# Mutating a nanobody against a lasso peptide biosynthesis protein

A glutamine, able both to donate and to accept hydrogen bonds, sits in a loop beside an otherwise leucine-rich patch of the target, a lasso peptide biosynthesis protein from Falsiroseomonas. The binder is a nanobody of 115 residues. All structures and effects on binding described here come from computational prediction, not from experiment.

The target sequence, which may be one domain of the protein, is: MILAQARRFLETVWPEWHAERGRPLPAIPSTGTCGRSACFLQRVLAEAGQEARIRHGWFLAPGRPPARHAWVESTGLILDLTADQFGAPPLLGCPAPDARYRPGTDTADPSFQAARAVAVAAIWPRWQAATFLQSGGHPPG

The starting nanobody is: QVQLQESGGGLVQPGGSLRLSCAASGSTSSILAMGWYRQPPGKQREWVATITSTGKTNYADSVKGRFAISRDNAKNTVYLQMNDLKPEDTAVYYCNAFQNLELSWGQGTQVTVSS

Computed backbone of the complex, before any changes:
């Protein structure tokens, strides 16, 4: 439920993020959003009391060059809401390690991480409002 | 959806040991992971340990070397062996399962570490 909610919410956000960068909406709207989308999902899970961290590395698929990617790892699971940009399912969960994911070094540039956090903070009240209305009024304790 | 039942909580002295059990029943297909969280008094629920469907185990730093998670696939049961218990391990311990991209939770079992 929470992963599907987060994905549906991000689908409303991705056009805005592409527009902020002066980009046309890609045919697969998740394209190029993996860093901000992983940051958002990590916060969603953390606020729900679930251990989660952002990982960086490469997505690997047969017949495609390795693509730079970011995803969430939670307690030994890979959780990814933007792998459809590479032809994978839009909601992907699997045990780590998985052959499609090659971990690399995390982004060393703090300004990329700060910009992602700012972008997530900007949409956060809208996420809270959407989940409050759907939950009938009270967040989980 | 899976139904989870914890057992094995209780009162134990510091330095003691306790084994928690979590039995999974009902619809158990497609469980990717099972694990334990705990909620100390007056604090938020925090992750303790997870075992994935491939058998890989993961632990929070605060319990590494003291706690061990294991699984009996024949019984659909996950265990948390807790050794060298400390007062800060006092909490309600919740079993969880990650199934069909959703989390399911048990009712919780109280662990109290007190002299």
């Amino acid at each position: 439920m929470i992963l599907a909610q987060a994905r549906r919410f991000l689908e409303t956000v991705w056009p805005e993020w592409h527009a902020e960068r002066g980009r046309p909406l890609p045919a697969i709207p998740s394209t190029g959003t993996c860093g901000r989308s992983a940051c958002f999902l990590q916060r969603v899970l953390a606020e729900a009391g679930q251990e989660a961290r952002i990982r960086h590395g490469w997505f690997l698929a047969p017949g495609r060059p390795p693509a730079r990617h970011a995803w969430v790892e939670s307690t030994g699971l890979i959780l990814d809401l933007t792998a459809d940009q590479f032809g994978a399912p839009p909601l992907l969960g699997c045990p780590a390690p998985d052959a499609r994911y090659r971990p690399g070094t995390d982004t060393a540039d703090p300004s990329f991480q700060a910009a992602r956090a700012v972008a997530v903070a900007a949409i956060w009240p809208r996420w809270q409002a959407a989940t409050f209305l759907q939950s009938g009024g009270h967040p989980p304790g | 959806q899976v139904q989870l039942q914890e057992s094995g909580g209780g009162l134990v002295q510091p330095g003691g040991s306790l084994r928690l059990s979590c039995a999974a029943s009902g619809s158990t297909s497609s469980i990717l992971a099972m694990g334990w969280y705990r909620q100390p008094p007056g604090k938020q629920r925090e992750w303790v340990a997870t075992i994935t469907s491939t058998g890989k185990t993961n632990y929070a730093d605060s319990v590494k070397g003291r706690f061990a998670i294991s699984r009996d696939n024949a019984k659909n049961t996950v265990y948390l062996q807790m050794n060298d218990l400390k007062p800060e391990d006092t909490a309600v311990y919740y079993c969880n399962a990650f199934q069909n991209l959703e989390l399911s939770w048990g009712q919780g079992t109280q662990v109290t570490v007190s002299s």

Numbering is sequential along each chain and follows no antibody scheme. At the outset, the binder's CDR1 and CDR3 lie on the target's leucine patch, its CDR2 covers target T75, G76 and P95, and its framework residues Y37 and W47 meet target Q50, E51 and T75. Each step mutates the working design, meaning the best so far, and is compared with it.

## Step 1: F98->L and E102->F

What is modeled in this case is F98->L with E102->F, and the pair appears to impair binding severely. In the binder's CDR3, F98 rests against target L3, L77 and L79, while E102 touches target M1. Leucine may be too small to span the three leucines, but the variant cannot be placed reliably on the target, and either mutation could be responsible. The starting nanobody remains the working design.

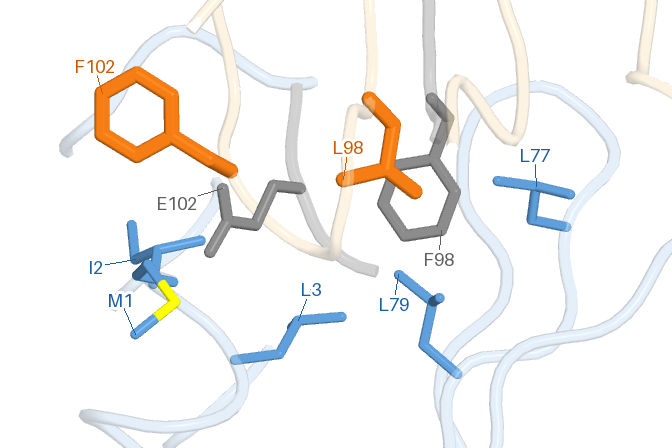
F98->L and E102->F near target M1, L3, L77 and L79, with old side chains gray, new ones orange and target residues blue. In every panel, a dashed line is a polar contact in that particular model; a bond that most other predictions lack is treated as absent in the text.

## Step 2: L32->P and E102->L

There is reason to expect that L32->P with E102->L makes binding much weaker. Binder L32, in CDR1, lies over target G93. Proline restricts the backbone and may distort this loop, while the second mutation removes the charge beside target M1. No dependable binding arrangement emerges, and neither mutation is kept.

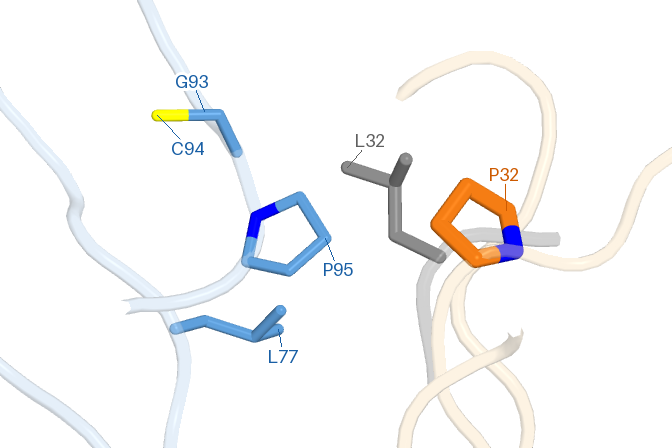
L32->P overlaid on the earlier design's pose, near target L77, G93, C94 and P95.

## Step 3: A33->E and K56->T

In the prediction, A33->E with K56->T appears highly detrimental to binding. Binder A33 in CDR1 sits against target L77, whereas K56 in CDR2 only grazes target A96. Pressing a carboxylate against a leucine is plausibly the greater cost, although the new contacts are unresolved. Both mutations are dropped.

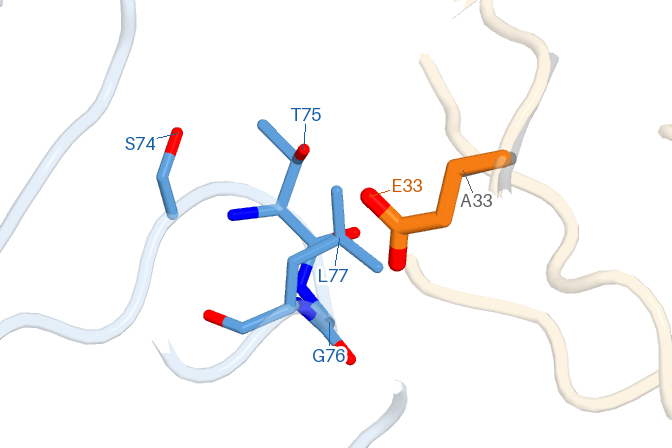
A33->E superimposed on the earlier design's pose, near target T75, G76 and L77.

## Step 4: T52->E and L103->M

Modeled together, T52->E and L103->M appear to impair binding greatly. The binder's T52 in CDR2 contacts target G76 and P95, neither of which offers a countercharge for glutamate. Its L103 in CDR3 leans on target Q50, and the more flexible methionine may hold that contact less well. The variant's placement is uncertain, and the working design stands.

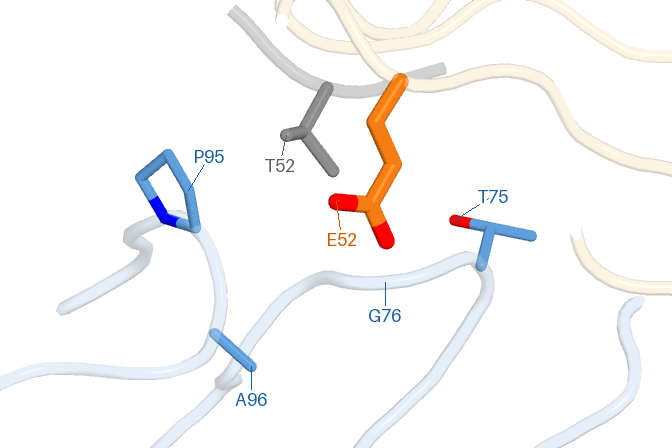
T52->E with target T75, G76, P95 and A96.

## Step 5: A33->V and F98->M

The expectation for A33->V with F98->M is much weaker binding. Both binder positions touch target L77, and both stay nonpolar. Valine may crowd a space suited to alanine, and methionine lacks the flat ring that also meets target L3 and L79. With no trustworthy complex these remain inferences, and the pair is discarded.

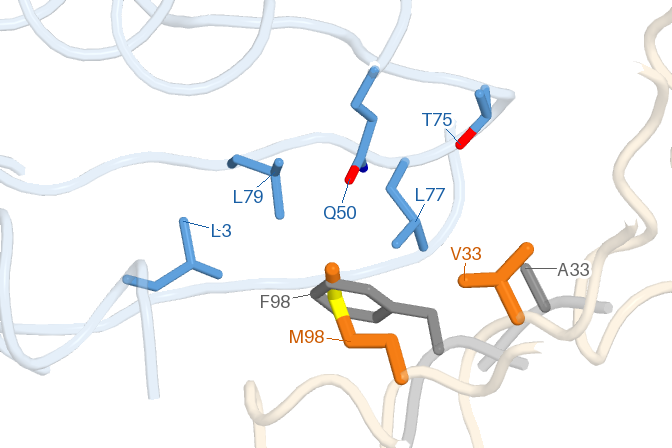
F98->M and A33->V with target L3, L77 and L79.

## Step 6: N58->A and L103->G

N58->A with L103->G appears strongly detrimental to predicted binding. The binder loses the CDR2 amide that lies against target T75 and the entire side chain that leans on target Q50. Less surface is probably left to hold the target, though the model settles on no clear arrangement. Neither truncation is retained.

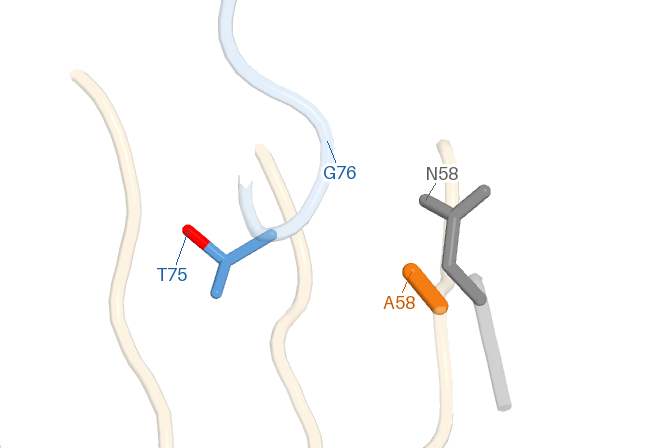
N58->A beside target T75 and G76.

## Step 7: A33->P and L101->K

The case modeled here is A33->P with L101->K, which appears to impair binding severely. Proline removes a backbone hydrogen-bond donor at the binder position facing target L77. Lysine brings a charge to CDR3, where binder L101 makes a nonpolar contact with target L91. Either could explain the loss of a well-defined complex, and both are set aside.

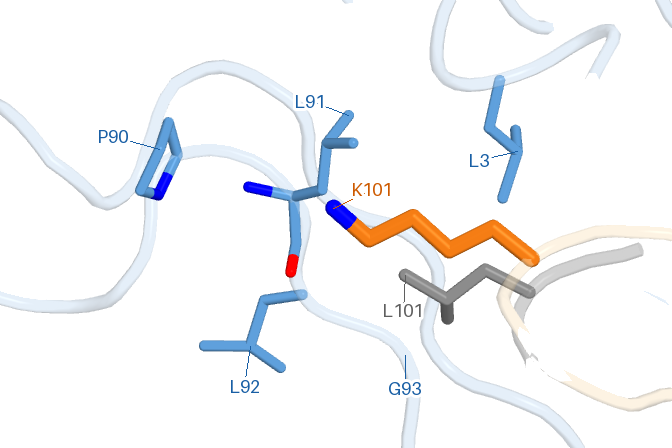
L101->K laid over the earlier design's pose, near target L3, L91, L92 and G93.

## Step 8: N58->Y and L103->S

There is reason to expect that N58->Y with L103->S makes binding weaker. A bulky ring replaces the binder's amide at target T75, and a small hydroxyl replaces its leucine at target Q50. The setback is smaller than in step 6, which alters the same positions, but the unresolved contacts cannot say why. The working design is unchanged.

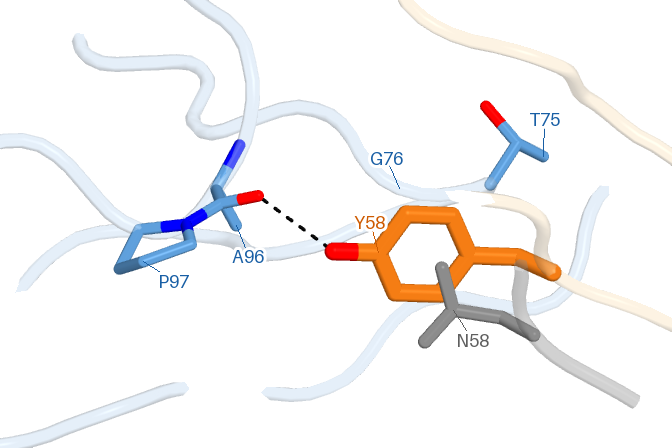
N58->Y with target T75, G76, A96 and P97.

## Step 9: L32->V and F98->Y

By prediction, L32->V with F98->Y appears very harmful to binding. Valine shortens the binder's reach toward target G93. Tyrosine keeps the ring but adds a hydroxyl, for which the side chains of target L3, L77 and L79 provide no partner. The variant finds no reliable position on the target and is not carried forward.

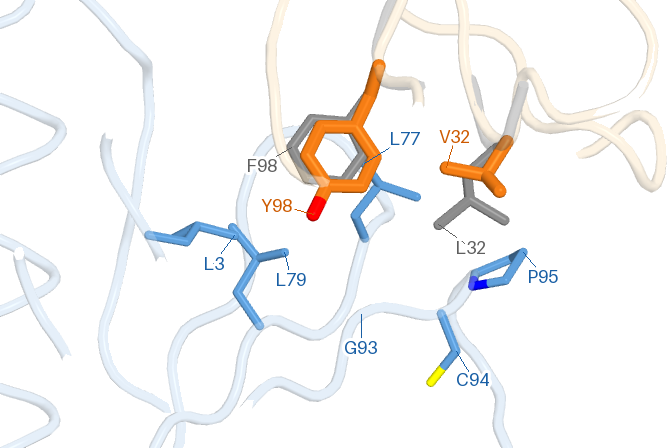
F98->Y and L32->V placed on the earlier design's pose, near target L3, L77, L79 and G93.

## Step 10: T52->S and F98->L

When T52->S and F98->L are modeled, they appear to impair binding greatly. Serine removes a methyl group from the binder near target G76 and P95, and leucine again replaces the ring on the leucine patch. The new contacts are unknown, and the pair is rejected. F98->L also features in step 1, which casts suspicion on it without isolating it.

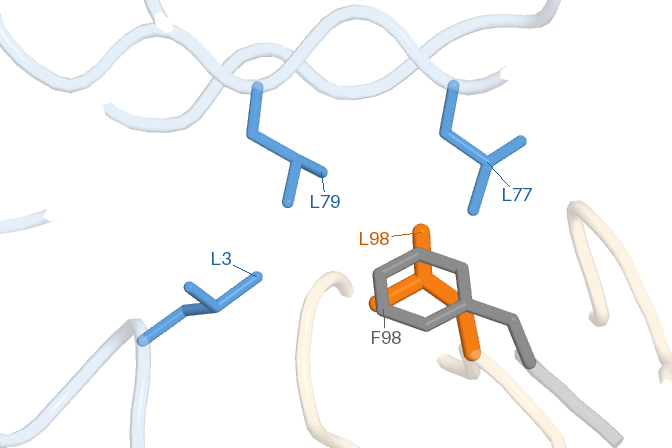
F98->L with target L3, L77 and L79.

## Step 11: L32->F and E102->Q

Much weaker binding is expected from L32->F with E102->Q. A rigid ring may fit poorly where the binder's leucine covers target G93. Glutamine preserves the shape of the glutamate beside target M1 but not its charge. The complex is too uncertain to distinguish these effects, and neither mutation is adopted.

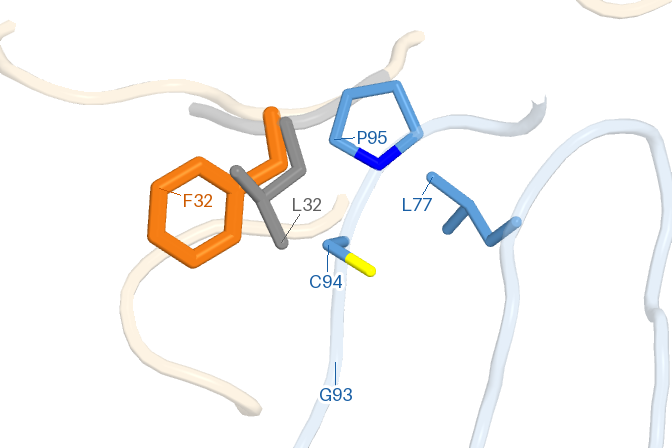
L32->F overlaid on the earlier design's pose, near target L77, G93, C94 and P95.

## Step 12: S53->R and L101->Q

S53->R with L101->Q appears markedly detrimental to modeled binding. Binder S53 in CDR2 just brushes target P95, and arginine adds bulk and charge there. Glutamine, like lysine in step 7, puts a polar group where the binder meets target L91, probably an unfavorable match. No credible arrangement results, so the working design stays.

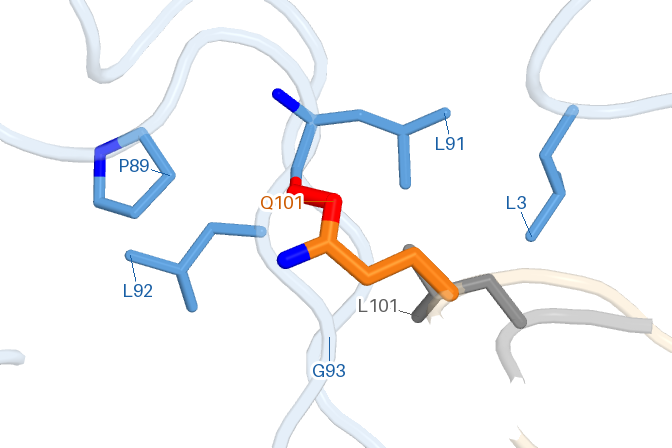
L101->Q with target L3, L91, L92 and G93.

## Step 13: N58->D and L103->I

What is modeled here is N58->D with L103->I, and it appears to impair binding. Aspartate gives up the hydrogen-bond donor of the binder's amide beside target T75, while isoleucine shifts the branching of the side chain at target Q50. Both preserve size, yet the variant's placement becomes doubtful, and they are left behind.

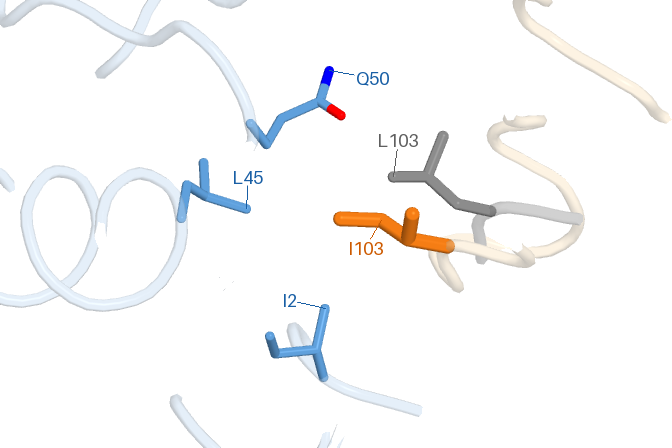
L103->I with target I2, L45 and Q50.

## Step 14: L32->M and L101->F

There is reason to expect that L32->M with L101->F makes binding much stronger. Binder M32 keeps the contact with target G93 and also reaches target L77. Where binder L101 touches only target L91, F101 lies against target L3, L91, L92 and G93, and its backbone forms a hydrogen bond with the backbone of L3. The larger ring seems to fill this nonpolar surface more completely.

Elsewhere, binder Y37 and N96 gain hydrogen bonds to target Q50, and binder W105 meets target G49, suggesting that the whole interface seats more closely. The step does not separate the two mutations, and both enter the working design.

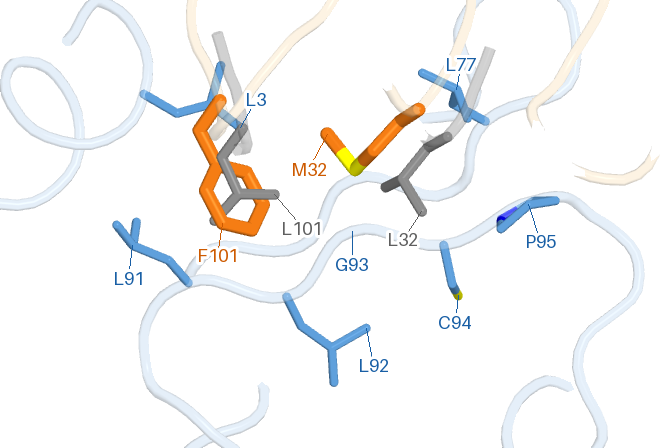
L101->F and L32->M with target L3, L77, L91, L92 and G93.

## Step 15: M32->L and T52->L

M32->L with T52->L appears beneficial to predicted binding. The restored binder L32 keeps the contact with target L77 but loses that with G93. Binder L52 stays on target G76 and trades P95 for L77, extending the nonpolar cover of that leucine in a way that neither glutamate nor serine would be likely to.

Binder N58 gains a hydrogen bond to the backbone of target T75, and binder F101 exchanges target G93 for M1. Both mutations are kept, with the credit undivided. Since methionine at binder position 32 proves dispensable here, F101 is the likelier source of the gain in step 14.

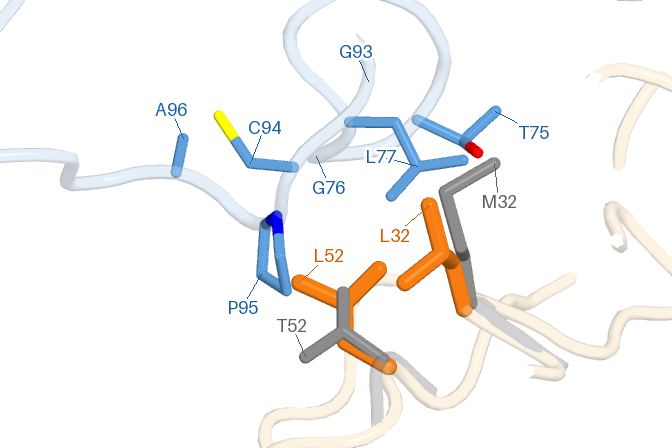
T52->L and M32->L with target G76, L77, G93 and P95.

## The resulting design

The best design overall comes from step 15 and differs from the start only by T52->L and L101->F. It is predicted to bind far better than the starting nanobody, with a confidently modeled interface.

Its sequence is: QVQLQESGGGLVQPGGSLRLSCAASGSTSSILAMGWYRQPPGKQREWVATILSTGKTNYADSVKGRFAISRDNAKNTVYLQMNDLKPEDTAVYYCNAFQNFELSWGQGTQVTVSS

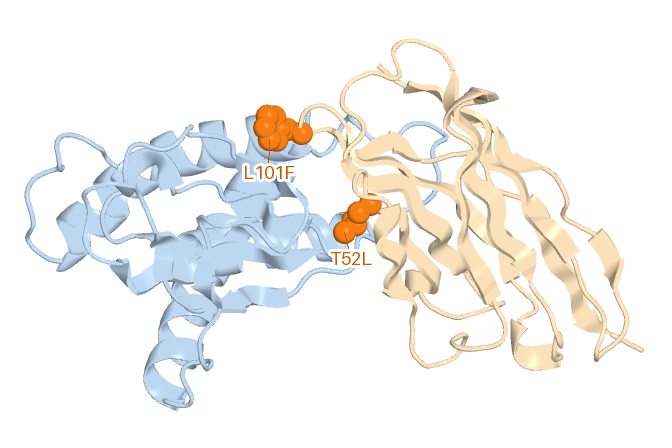
The whole final complex, with the target pale blue, the binder pale orange and the side chains that differ from the start as orange spheres.

## What the target asks of a binder

The predictions favor close nonpolar cover of the target's leucines. Binder F98 spans target L3, L77 and L79, and binder F101 covers target M1, L3, L91 and L92 while bonding to the backbone of L3. Around target L77, the preferred binder residues are leucines at 32 and 52 and a small alanine at 33.

The neighboring polar residues are best met with neutral hydrogen-bonding groups. Binder Y37 and N96 bond to target Q50, with Y37 also reaching the backbone of target E51, and binder T50 and N58 engage the side chain and backbone of target T75, respectively. Binder W47, T54, E102, L103 and W105 supply the surrounding contacts.

The predictions disfavor charge at binder positions 33 and 52, polar or charged side chains at 101, and proline in the CDR1 contacts. Every variant that replaces binder F98, N58, E102 or L103 also fares worse, even when the replacement is conservative. Because mutations always come in pairs, these cautions are firmer for the combinations than for any single residue.